# Reading an antibody interface with a UspA domain protein

## The starting design and how it sits

The starting design is an antibody Fv modelled against a UspA domain-containing protein. All structures and outcomes here are computed, and none has been checked by experiment.

Target sequence: MQKVLVPFDGSGNAKRALQYLVEFSRVYPDLEVHVLNVQTGPVTYGDYITGEMVEQMTTAALQKSAHVNNEAAVILQAANVHHQVHASTGEVVREVASAVKGLGCDTVVMGTRGMSNLSNLLLGSVASRVVHEVSVPVLLVK

Starting design: VH: QVQLVQSGAEVKKPGASVKVSCKAFGYTFTDDGMHWVRQAPGQGLEWVGWINPSKGKTNYAQKFQGRVTMTRDTSISTAYMELSRLRSDDTAVYYCARGWVYGKAFDIWGQGTMVTVSS VL: DIQMTQSPSSVSASVGDRVTIACRASESISFIFNWYQQRPGKAPQLLIYATIFLQSGVPSRFSGSGSGTDFTLTINSLQPEDFATYYCQQRRGSIATFGGGTKLEIK

Predicted starting complex, target first:
Amino acid sequence: MQKVLVPFDGSGNAKRALQYLVEFSRVYPDLEVHVLNVQTGPVTYGDYITGEMVEQMTTAALQKSAHVNNEAAVILQAANVHHQVHASTGEVVREVASAVKGLGCDTVVMGTRGMSNLSNLLLGSVASRVVHEVSVPVLLVK
Amino acid sequence: QVQLVQSGAEVKKPGASVKVSCKAFGYTFTDDGMHWVRQAPGQGLEWVGWINPSKGKTNYAQKFQGRVTMTRDTSISTAYMELSRLRSDDTAVYYCARGWVYGKAFDIWGQGTMVTVSS
Amino acid sequence: DIQMTQSPSSVSASVGDRVTIACRASESISFIFNWYQQRPGKAPQLLIYATIFLQSGVPSRFSGSGSGTDFTLTINSLQPEDFATYYCQQRRGSIATFGGGTKLEIK
């Protein structure tokens, strides 16, 4: 585990995944963490979407992704962990799989998702699909 | 390869006009904005204005209102900046830069065009 | 109009040092905030966009951070090619505003 992709949405689960990597980095200081935030991109509704609306949606998505990624960057920078942050638009599982390939990540580290007050539910639908779709080890952090 | 190539250096007298060209290569010219930025010798970067190459809409820094005109010719993927009533403090390198629509940054810059205004 | 105050105006440092460059806006701004590097005699080059994202081909020793009025560029373990002038920029619609620049010189 040297180049790790972390899908990050700012949730408590996602932050716990980062904290685990902070602790791991104390033993393996060459660890390189790649944080990916995926936003829903502009969706065309036939002829109702103008070029200006696409630009506004793109700007809003970039601003939101920068805000969310900054939360991760603050955690990793404070711990002196080597990292880079990334944004993309699209379907989250597809974008995660694409980033693993494009960045050459050897592992995905992510939180479990969808934990409600139903204490016996351990795995969200995104985490389940990531485990199915990517070709590298996936480490799930509770 | 994506690049912006600008016209050559110009020497002008006070009161004249200058028109600098910027030709785009390797991308769809109308997909991104075109900005102009100048830099006087030993000084920082100063935004001059912007043109939407698709629609021709412009926005100029207040300092240049009334003296600058930005145009484009989409058939040859070329943007232009014309600055009139030149004075000595207009001496600068003038850059064109692509306004990358998704990153909201200037990701490709021309090589710069030196404009010297001297009596 | 938003004013961008960049500090320091110059800094001397050695290869291997860590350097932090600051930029302050006159009012709270969004994360649409960029950093450029300009080597002597060359056009500026994009380093960082939207506060924190590295442009393609930019080494990981560069990082950006900030929010509100205060933004920083950090260079870890300076290399000889990093001695240049650095500019911050904010964007609002079509408008761009640059900071005054920081010249990074070899000690």
């Amino acid at each position: 585990m040297q180049k790790v992709l972390v899908p990050f949405d700012g949730s408590g689960n996602a932050k716990r995944a980062l904290q685990y990597l902070v602790e791991f980095s104390r033993v393996y200081p060459d660890l390189e963490v790649h944080v990916l935030n995926v936003q829903t991109g502009p969706v065309t509704y036939g002829d109702y979407i103008t070029g200006e609306m696409v630009e506004q949606m793109t700007t809003a998505a970039l601003q939101k992704s920068a805000h969310v990624n900054n939360e991760a960057a603050v955690i990793l920078q404070a711990a002196n962990v080597h990292h880079q942050v990334h944004a993309s638009t699209g379907e989250v599982v597809r974008e995660v799989a694409s980033a693993v390939k494009g960045l050459g990540c050897d592992t995905v580290v992510m939180g479990t998702r969808g934990m409600s007050n139903l204490s016996n539910l351990l795995l969200g639908s995104v985490a389940s699909r990531v485990v199915h779709e990517v070709s590298v080890p996936v480490l799930l952090v509770k | 390869q994506v690049q912006l190539v600008q016209s050559g250096a110009e020497v002008k007298k006070p009161g004249a006009s200058v028109k600098v060209s910027c030709k785009a290569f390797g991308y769809t010219f109308t997909d991104d904005g075109m900005h102009w930025v100048r830099q006087a010798p030993g000084q920082g970067l100063e935004w001059v204005g912007w043109i939407n190459p698709s629609k021709g809409k412009t926005n100029y820094a207040q300092k240049f209102q009334g003296r600058v005109t930005m145009t484009r010719d989409t058939s040859i993927s070329t943007a232009y900046m014309e600055l009139s009533r030149l004075r000595s403090d207009d001496t600068a390198v003038y850059y064109c830069a692509r306004g990358w629509v998704y990153g909201k940054a200037f990701d490709i810059w021309g090589q710069g065009t030196m404009v010297t205004v001297s009596s | 109009d938003i004013q961008m105050t960049q500090s320091p105006s110059s800094v001397s440092a050695s290869v291997g040092d860590r350097v932090t460059i600051a930029c302050r806006a006159s009012e709270s701004i969004s994360f649409i905030f960029n950093w450029y590097q300009q080597r002597p005699g060359k056009a500026p080059q994009l380093l960082i966009y939207a506060t924190i994202f590295l442009q393609s081909g930019v080494p990981s020793r560069f990082s950006g951070s900030g929010s509100g009025t205060d933004f920083t560029l950090t260079i870890n373990s300076l290399q000889p090619e990093d001695f240049a002038t650095y500019y911050c920029q904010q964007r609002r619609g079509s408008i761009a505003t640059f900071g005054g620049g920081t010249k990074l010189e070899i000690k």

Binder residues carry the prefix H: for the heavy chain or L: for the light chain, and target residues have no prefix. Numbering is sequential along each chain rather than following an antibody scheme.

The Fv lies along a helical stretch of the target, from Glu55 to Asn70, and reaches the neighbouring strand. In CDR-H3, H:Tyr102 rests on Thr58, while H:Lys104 forms a salt bridge with Glu55, hydrogen-bonds to Thr59 and leans on Leu62. In CDR-L1, L:Ser30 hydrogen-bonds to Gln63, L:Phe31 lies against Ala66 and His67, and L:Ile32 meets Leu62 and Gln63.

CDR-L2 spans helix and strand. L:Ala50 touches Leu62, L:Ile52 sits among Ala66, Asn69, Asn70 and Val85, L:Phe53 lies alongside, and L:Leu54 reaches Gln84. Each step edits the running best, which at first is this design.

## Step 1: H:Gly103→Asp

The predicted affinity with H:Gly103→Asp trails that of the running best by a wide margin. The glycine, in CDR-H3, only grazes Leu62, and the variant cannot be placed reliably on the target. Aspartate adds bulk and charge beside a hydrophobic residue and restricts the loop's backbone, any of which could be costly. The glycine stays.

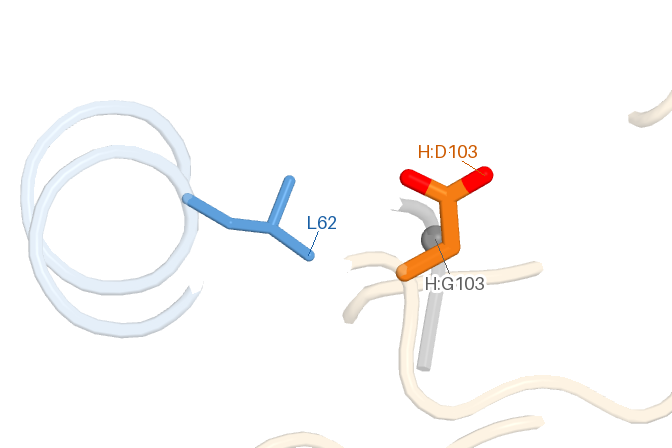
H:Gly103→Asp laid onto the earlier pose near Leu62, with the old side chain in gray, the new one in orange and target residues in blue. These views use one predicted model apiece and draw its polar contacts as dashes; the description keeps to bonds found in a majority of the models.

## Step 2: L:Phe53→Lys

The L:Phe53→Lys variant is expected to associate far less readily than the running best. The phenylalanine covers Ser65, Ala66 and Asn69 on the helix and Val85, His86 and Ala87 on the strand. With lysine, no dependable binding arrangement emerges. A flexible, charged chain is probably a poor substitute for a broad ring over this partly nonpolar surface, and the edit is dropped.

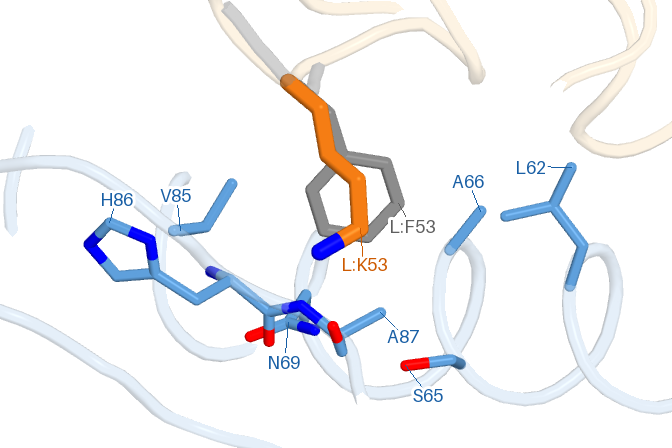
L:Phe53→Lys laid onto the earlier pose, with target residues including Ala66, Asn69, Val85 and Ala87.

## Step 3: L:Ala50→Trp

As for L:Ala50→Trp, the design ends up binding far worse in the prediction. Alanine's methyl group sits against Leu62, whereas the tryptophan variant's position is too uncertain to assign contacts. The likely lesson is that a large hydrophobic group needs room, which this site may lack. Alanine is retained.

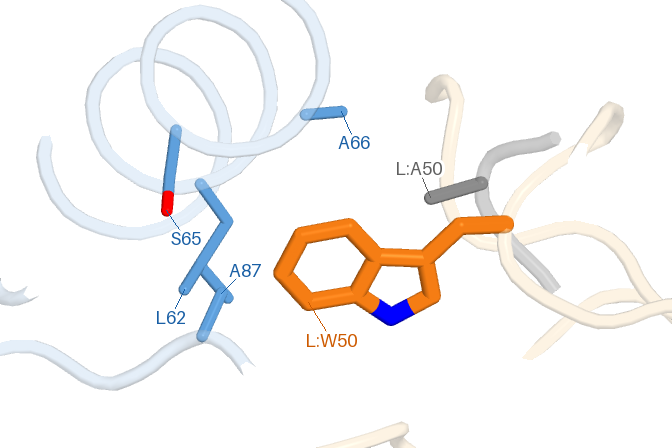
L:Ala50→Trp beside Leu62, Ser65, Ala66 and Ala87.

## Step 4: L:Phe31→Pro

With L:Phe31→Pro, the computed affinity rises sharply. The ring's contacts with Ala66 and His67 disappear, and proline merely brushes Gln63, so the local contacts do not explain the gain. Elsewhere, H:Lys104 gains a hydrogen bond to Thr58, L:Ser30 gains a backbone hydrogen bond to Gln63, and L:Tyr49 settles against Leu62. Proline restricts the backbone and may help the Fv seat differently. This variant becomes the running best.

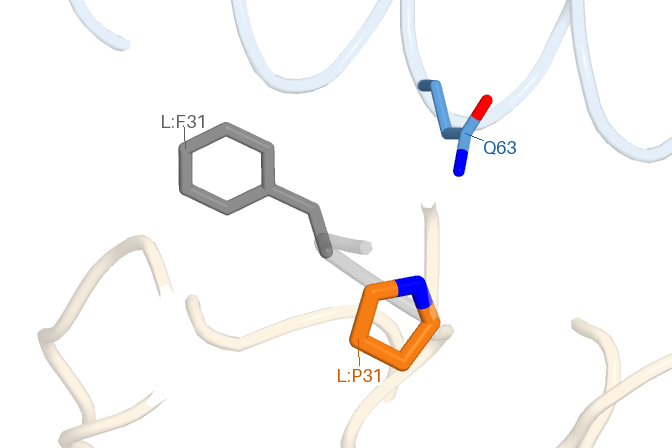
L:Phe31→Pro near Gln63, with the old binder laid onto the new pose.

## Step 5: H:Tyr102→Phe

All told, the H:Tyr102→Phe variant is predicted to bind more strongly. In the running best, the tyrosine touches Pro42, Thr58 and Thr89. Phenylalanine instead lies along the strand at Ala87, Ser88 and Thr89, while L:Tyr49 eases away from Leu62. Without a hydroxyl that needs water or a hydrogen-bond partner, the ring may settle against the strand more easily. The edit is carried forward.

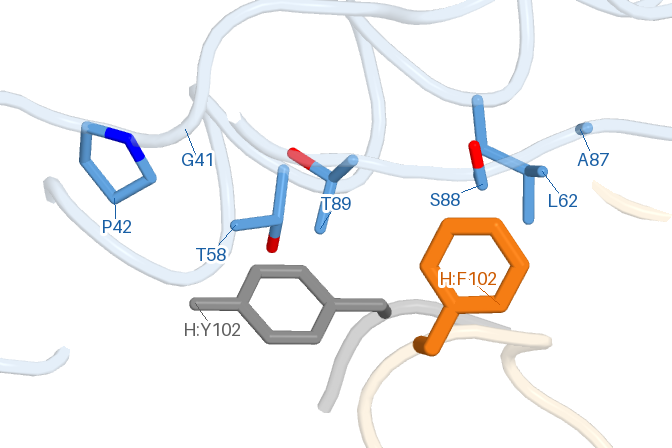
H:Tyr102→Phe with target residues including Pro42, Thr58, Ala87, Ser88 and Thr89.

## Step 6: L:Ser30→Asn and L:Pro31→Tyr

Once L:Ser30→Asn and L:Pro31→Tyr are introduced, the Fv becomes a tighter binder in the model. In the running best, the serine no longer holds a consistent contact, and it is the proline that rests on Gln63 and makes a backbone hydrogen bond to it. After the edits, L:Asn30 takes over both roles, and L:Tyr31 extends across Ala66, His67 and Asn70. H:Val101 also comes to rest on Thr58.

The loop appears to keep its hold on Gln63 while covering more of the helix. Neither edit can take sole credit from this comparison, and both enter the running best.

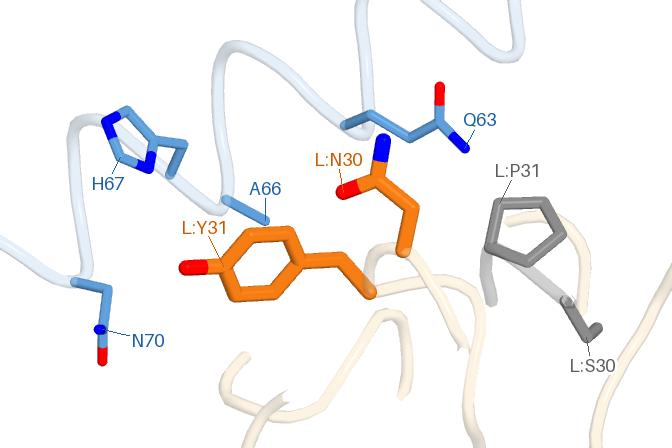
L:Ser30→Asn and L:Pro31→Tyr near Gln63, Ala66, His67 and Asn70, with the old binder laid onto the new pose.

## Step 7: L:Tyr49→Thr

The modelled affinity with L:Tyr49→Thr falls far short of that of the running best. This framework tyrosine only skims Leu62 and Ala87, yet the threonine variant has no trustworthy placement. Such light contact does not account for the loss. The ring may support the neighbouring loops in a way that a short, branched side chain cannot. Tyrosine stays.

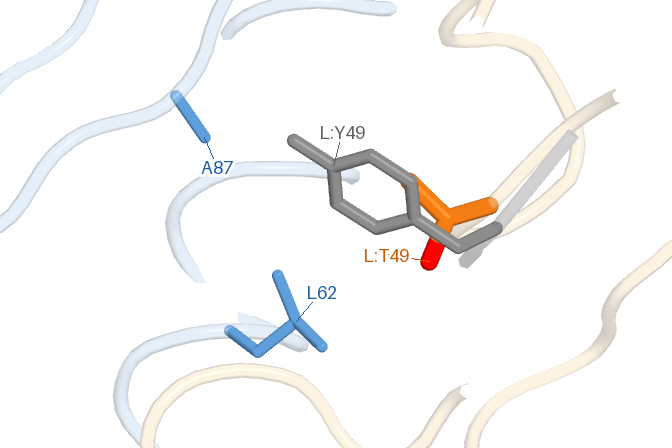
L:Tyr49→Thr laid onto the earlier pose near Leu62 and Ala87.

## Step 8: L:Tyr31→Arg

The L:Tyr31→Arg variant is predicted to associate less readily than the running best. Arginine makes a backbone hydrogen bond to Gln63 but gives up tyrosine's coverage of Ala66, His67 and Asn70. L:Asn30 loses its own backbone bond to Gln63, H:Val101 leaves Thr58, and H:Lys104 no longer leans on Thr59. The disturbance thus seems to reach the heavy chain, and the edit is set aside.

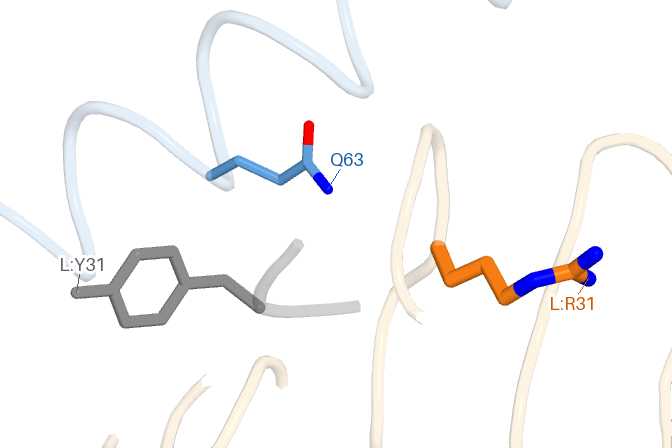
L:Tyr31→Arg near Gln63, with the old binder laid onto the new pose.

## Step 9: L:Ile32→Ser

L:Ile32→Ser leaves predicted binding much worse. Isoleucine fits against Thr59, Leu62 and Gln63, on adjacent turns of the helix, while the serine variant finds no well-defined position. A small polar side chain probably leaves this space unfilled and Leu62 less covered. The running best is unchanged.

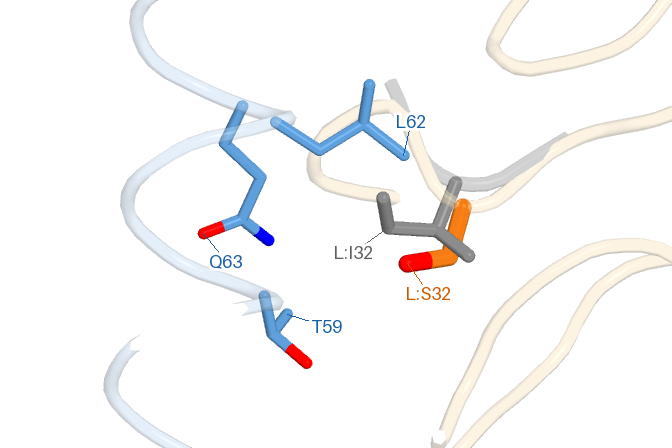
L:Ile32→Ser laid onto the earlier pose near Thr59, Leu62 and Gln63.

## Step 10: L:Ile52→Val

With L:Ile52→Val, the expected affinity falls steeply. Valine keeps the contacts with Ala66, Asn70 and Val85 but no longer reaches Asn69. Across the interface, H:Phe102 trades Ala87 and Ser88 for Thr58, which H:Val101 releases. New hydrogen bonds from L:Arg18 to Asn80 and from L:Tyr31 to His67 do not compensate. Removing a single carbon may be enough to shift the whole Fv, and isoleucine is kept.

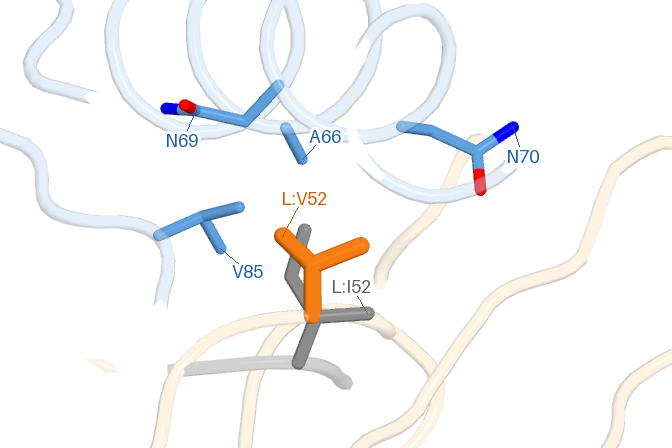
L:Ile52→Val among Ala66, Asn69, Asn70 and Val85.

## Step 11: L:Tyr31→Ala

Overall, the L:Tyr31→Ala variant is computed to bind far more weakly. Like arginine, alanine makes a backbone hydrogen bond to Gln63 and leaves Ala66, His67 and Asn70. L:Asn30 again loses its backbone bond, and H:Lys104 loses both its hydrogen bond to Thr58 and its contact with Thr59.

Tyrosine, which stays, appears valuable in this version of the loop. Ring size cannot be the whole explanation, since proline outranks phenylalanine here in the starting design.

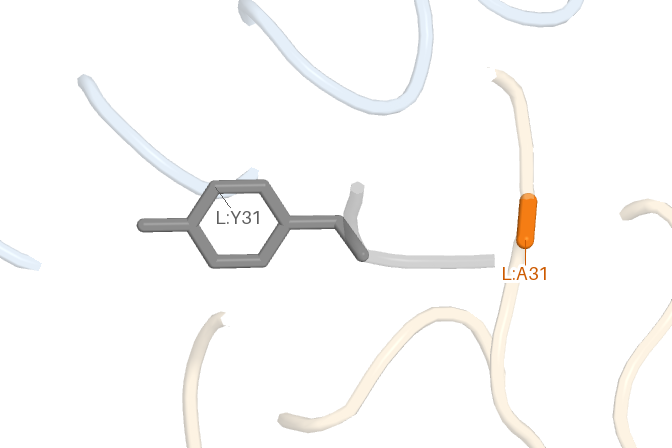
L:Tyr31→Ala, with the old binder laid onto the new pose.

## Step 12: L:Asn30→Asp and L:Ile32→Arg

Once L:Asn30→Asp and L:Ile32→Arg are in place, the Fv is modelled as a much weaker binder. Both original residues contact Gln63, with isoleucine also meeting Thr59 and Leu62, and the variant yields no reliable complex. A long, charged arginine beside Leu62 is a plausible cause, but its effect cannot be separated from the aspartate's. Neither edit is kept.

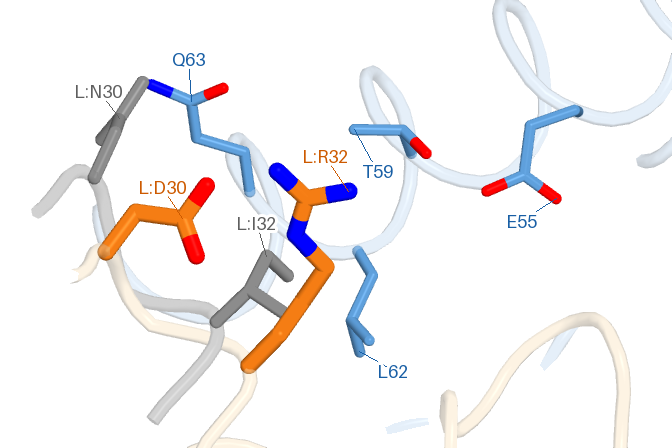
L:Asn30→Asp and L:Ile32→Arg near Glu55, Thr59, Leu62 and Gln63.

## Step 13: L:Tyr31→Arg and L:Ile52→Gln

The predicted affinity with L:Tyr31→Arg and L:Ile52→Gln lies far below that of the running best. Tyrosine and isoleucine both lie against Ala66 and Asn70, and without them the Fv's placement is uncertain. Arginine alone carries a smaller penalty in step 8, which suggests that a polar glutamine near Ala66 and Val85 adds to the cost. Both edits are discarded.

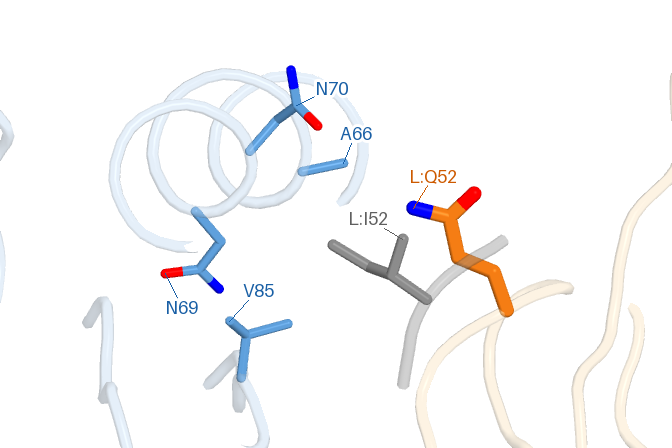
L:Ile52→Gln among Ala66, Asn69, Asn70 and Val85.

## Step 14: L:Ile32→His

The L:Ile32→His variant is expected to associate much less readily than the running best. Histidine retains isoleucine's contacts with Thr59, Leu62 and Gln63 and adds a hydrogen bond to the backbone of Thr59. H:Phe102 also gains contact with Thr58 and Leu62, and L:Tyr49 with Leu62.

However, H:Lys104 loses its salt bridge to Glu55, along with its hydrogen bond and packing at Thr58. The rigid ring may fit only at that lysine's expense, so a locally attractive edit is not carried forward.

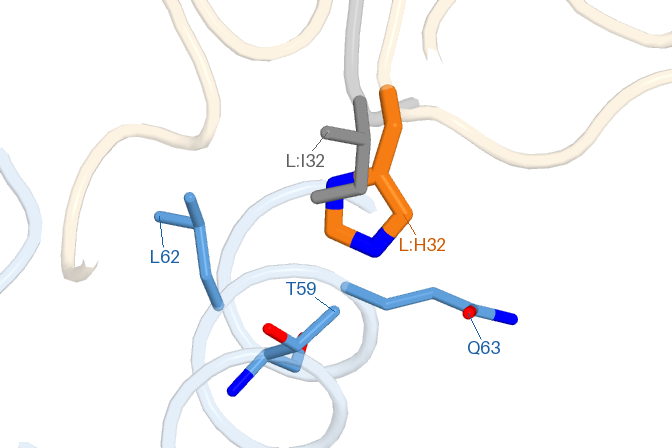
L:Ile32→His beside Thr59, Leu62 and Gln63.

## The final design

The best design overall comes from step 6 and is predicted to bind far better than the start. Its net edits are H:Tyr102→Phe, L:Ser30→Asn and L:Phe31→Tyr, and its interface is modelled with confidence.

Final design: VH: QVQLVQSGAEVKKPGASVKVSCKAFGYTFTDDGMHWVRQAPGQGLEWVGWINPSKGKTNYAQKFQGRVTMTRDTSISTAYMELSRLRSDDTAVYYCARGWVFGKAFDIWGQGTMVTVSS VL: DIQMTQSPSSVSASVGDRVTIACRASESINYIFNWYQQRPGKAPQLLIYATIFLQSGVPSRFSGSGSGTDFTLTINSLQPEDFATYYCQQRRGSIATFGGGTKLEIK

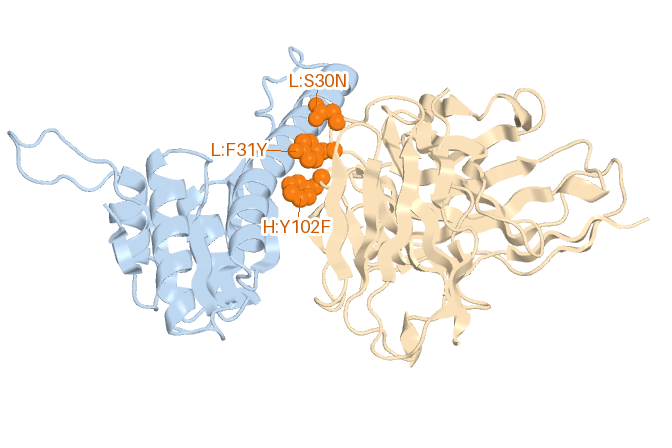
The whole final complex, with the target in pale blue, the binder in pale orange and side chains that differ from the start as orange spheres.

## What this target wants from a binder

The predictions favor closely fitted hydrophobic side chains around Leu62 and Ala66: isoleucine at L:32 and L:52, a small residue at L:50, and an aromatic ring at L:53 spanning helix and strand. Farther along the strand, they prefer phenylalanine to tyrosine at H:102.

Around this core, they favor designs in which H:Lys104 reaches Glu55 and Thr58, and in which L:Asn30 holds Gln63 while L:Tyr31 covers Ala66, His67 and Asn70. They also favor keeping H:Gly103 and L:Tyr49, despite how lightly these touch the target.

The edits to avoid, by these predictions, put charged or polar groups into the core, add a bulky ring at L:50 or shorten L:Ile52. An extra hydrogen bond is a poor trade when it comes with the loss of established packing or the salt bridge to Glu55.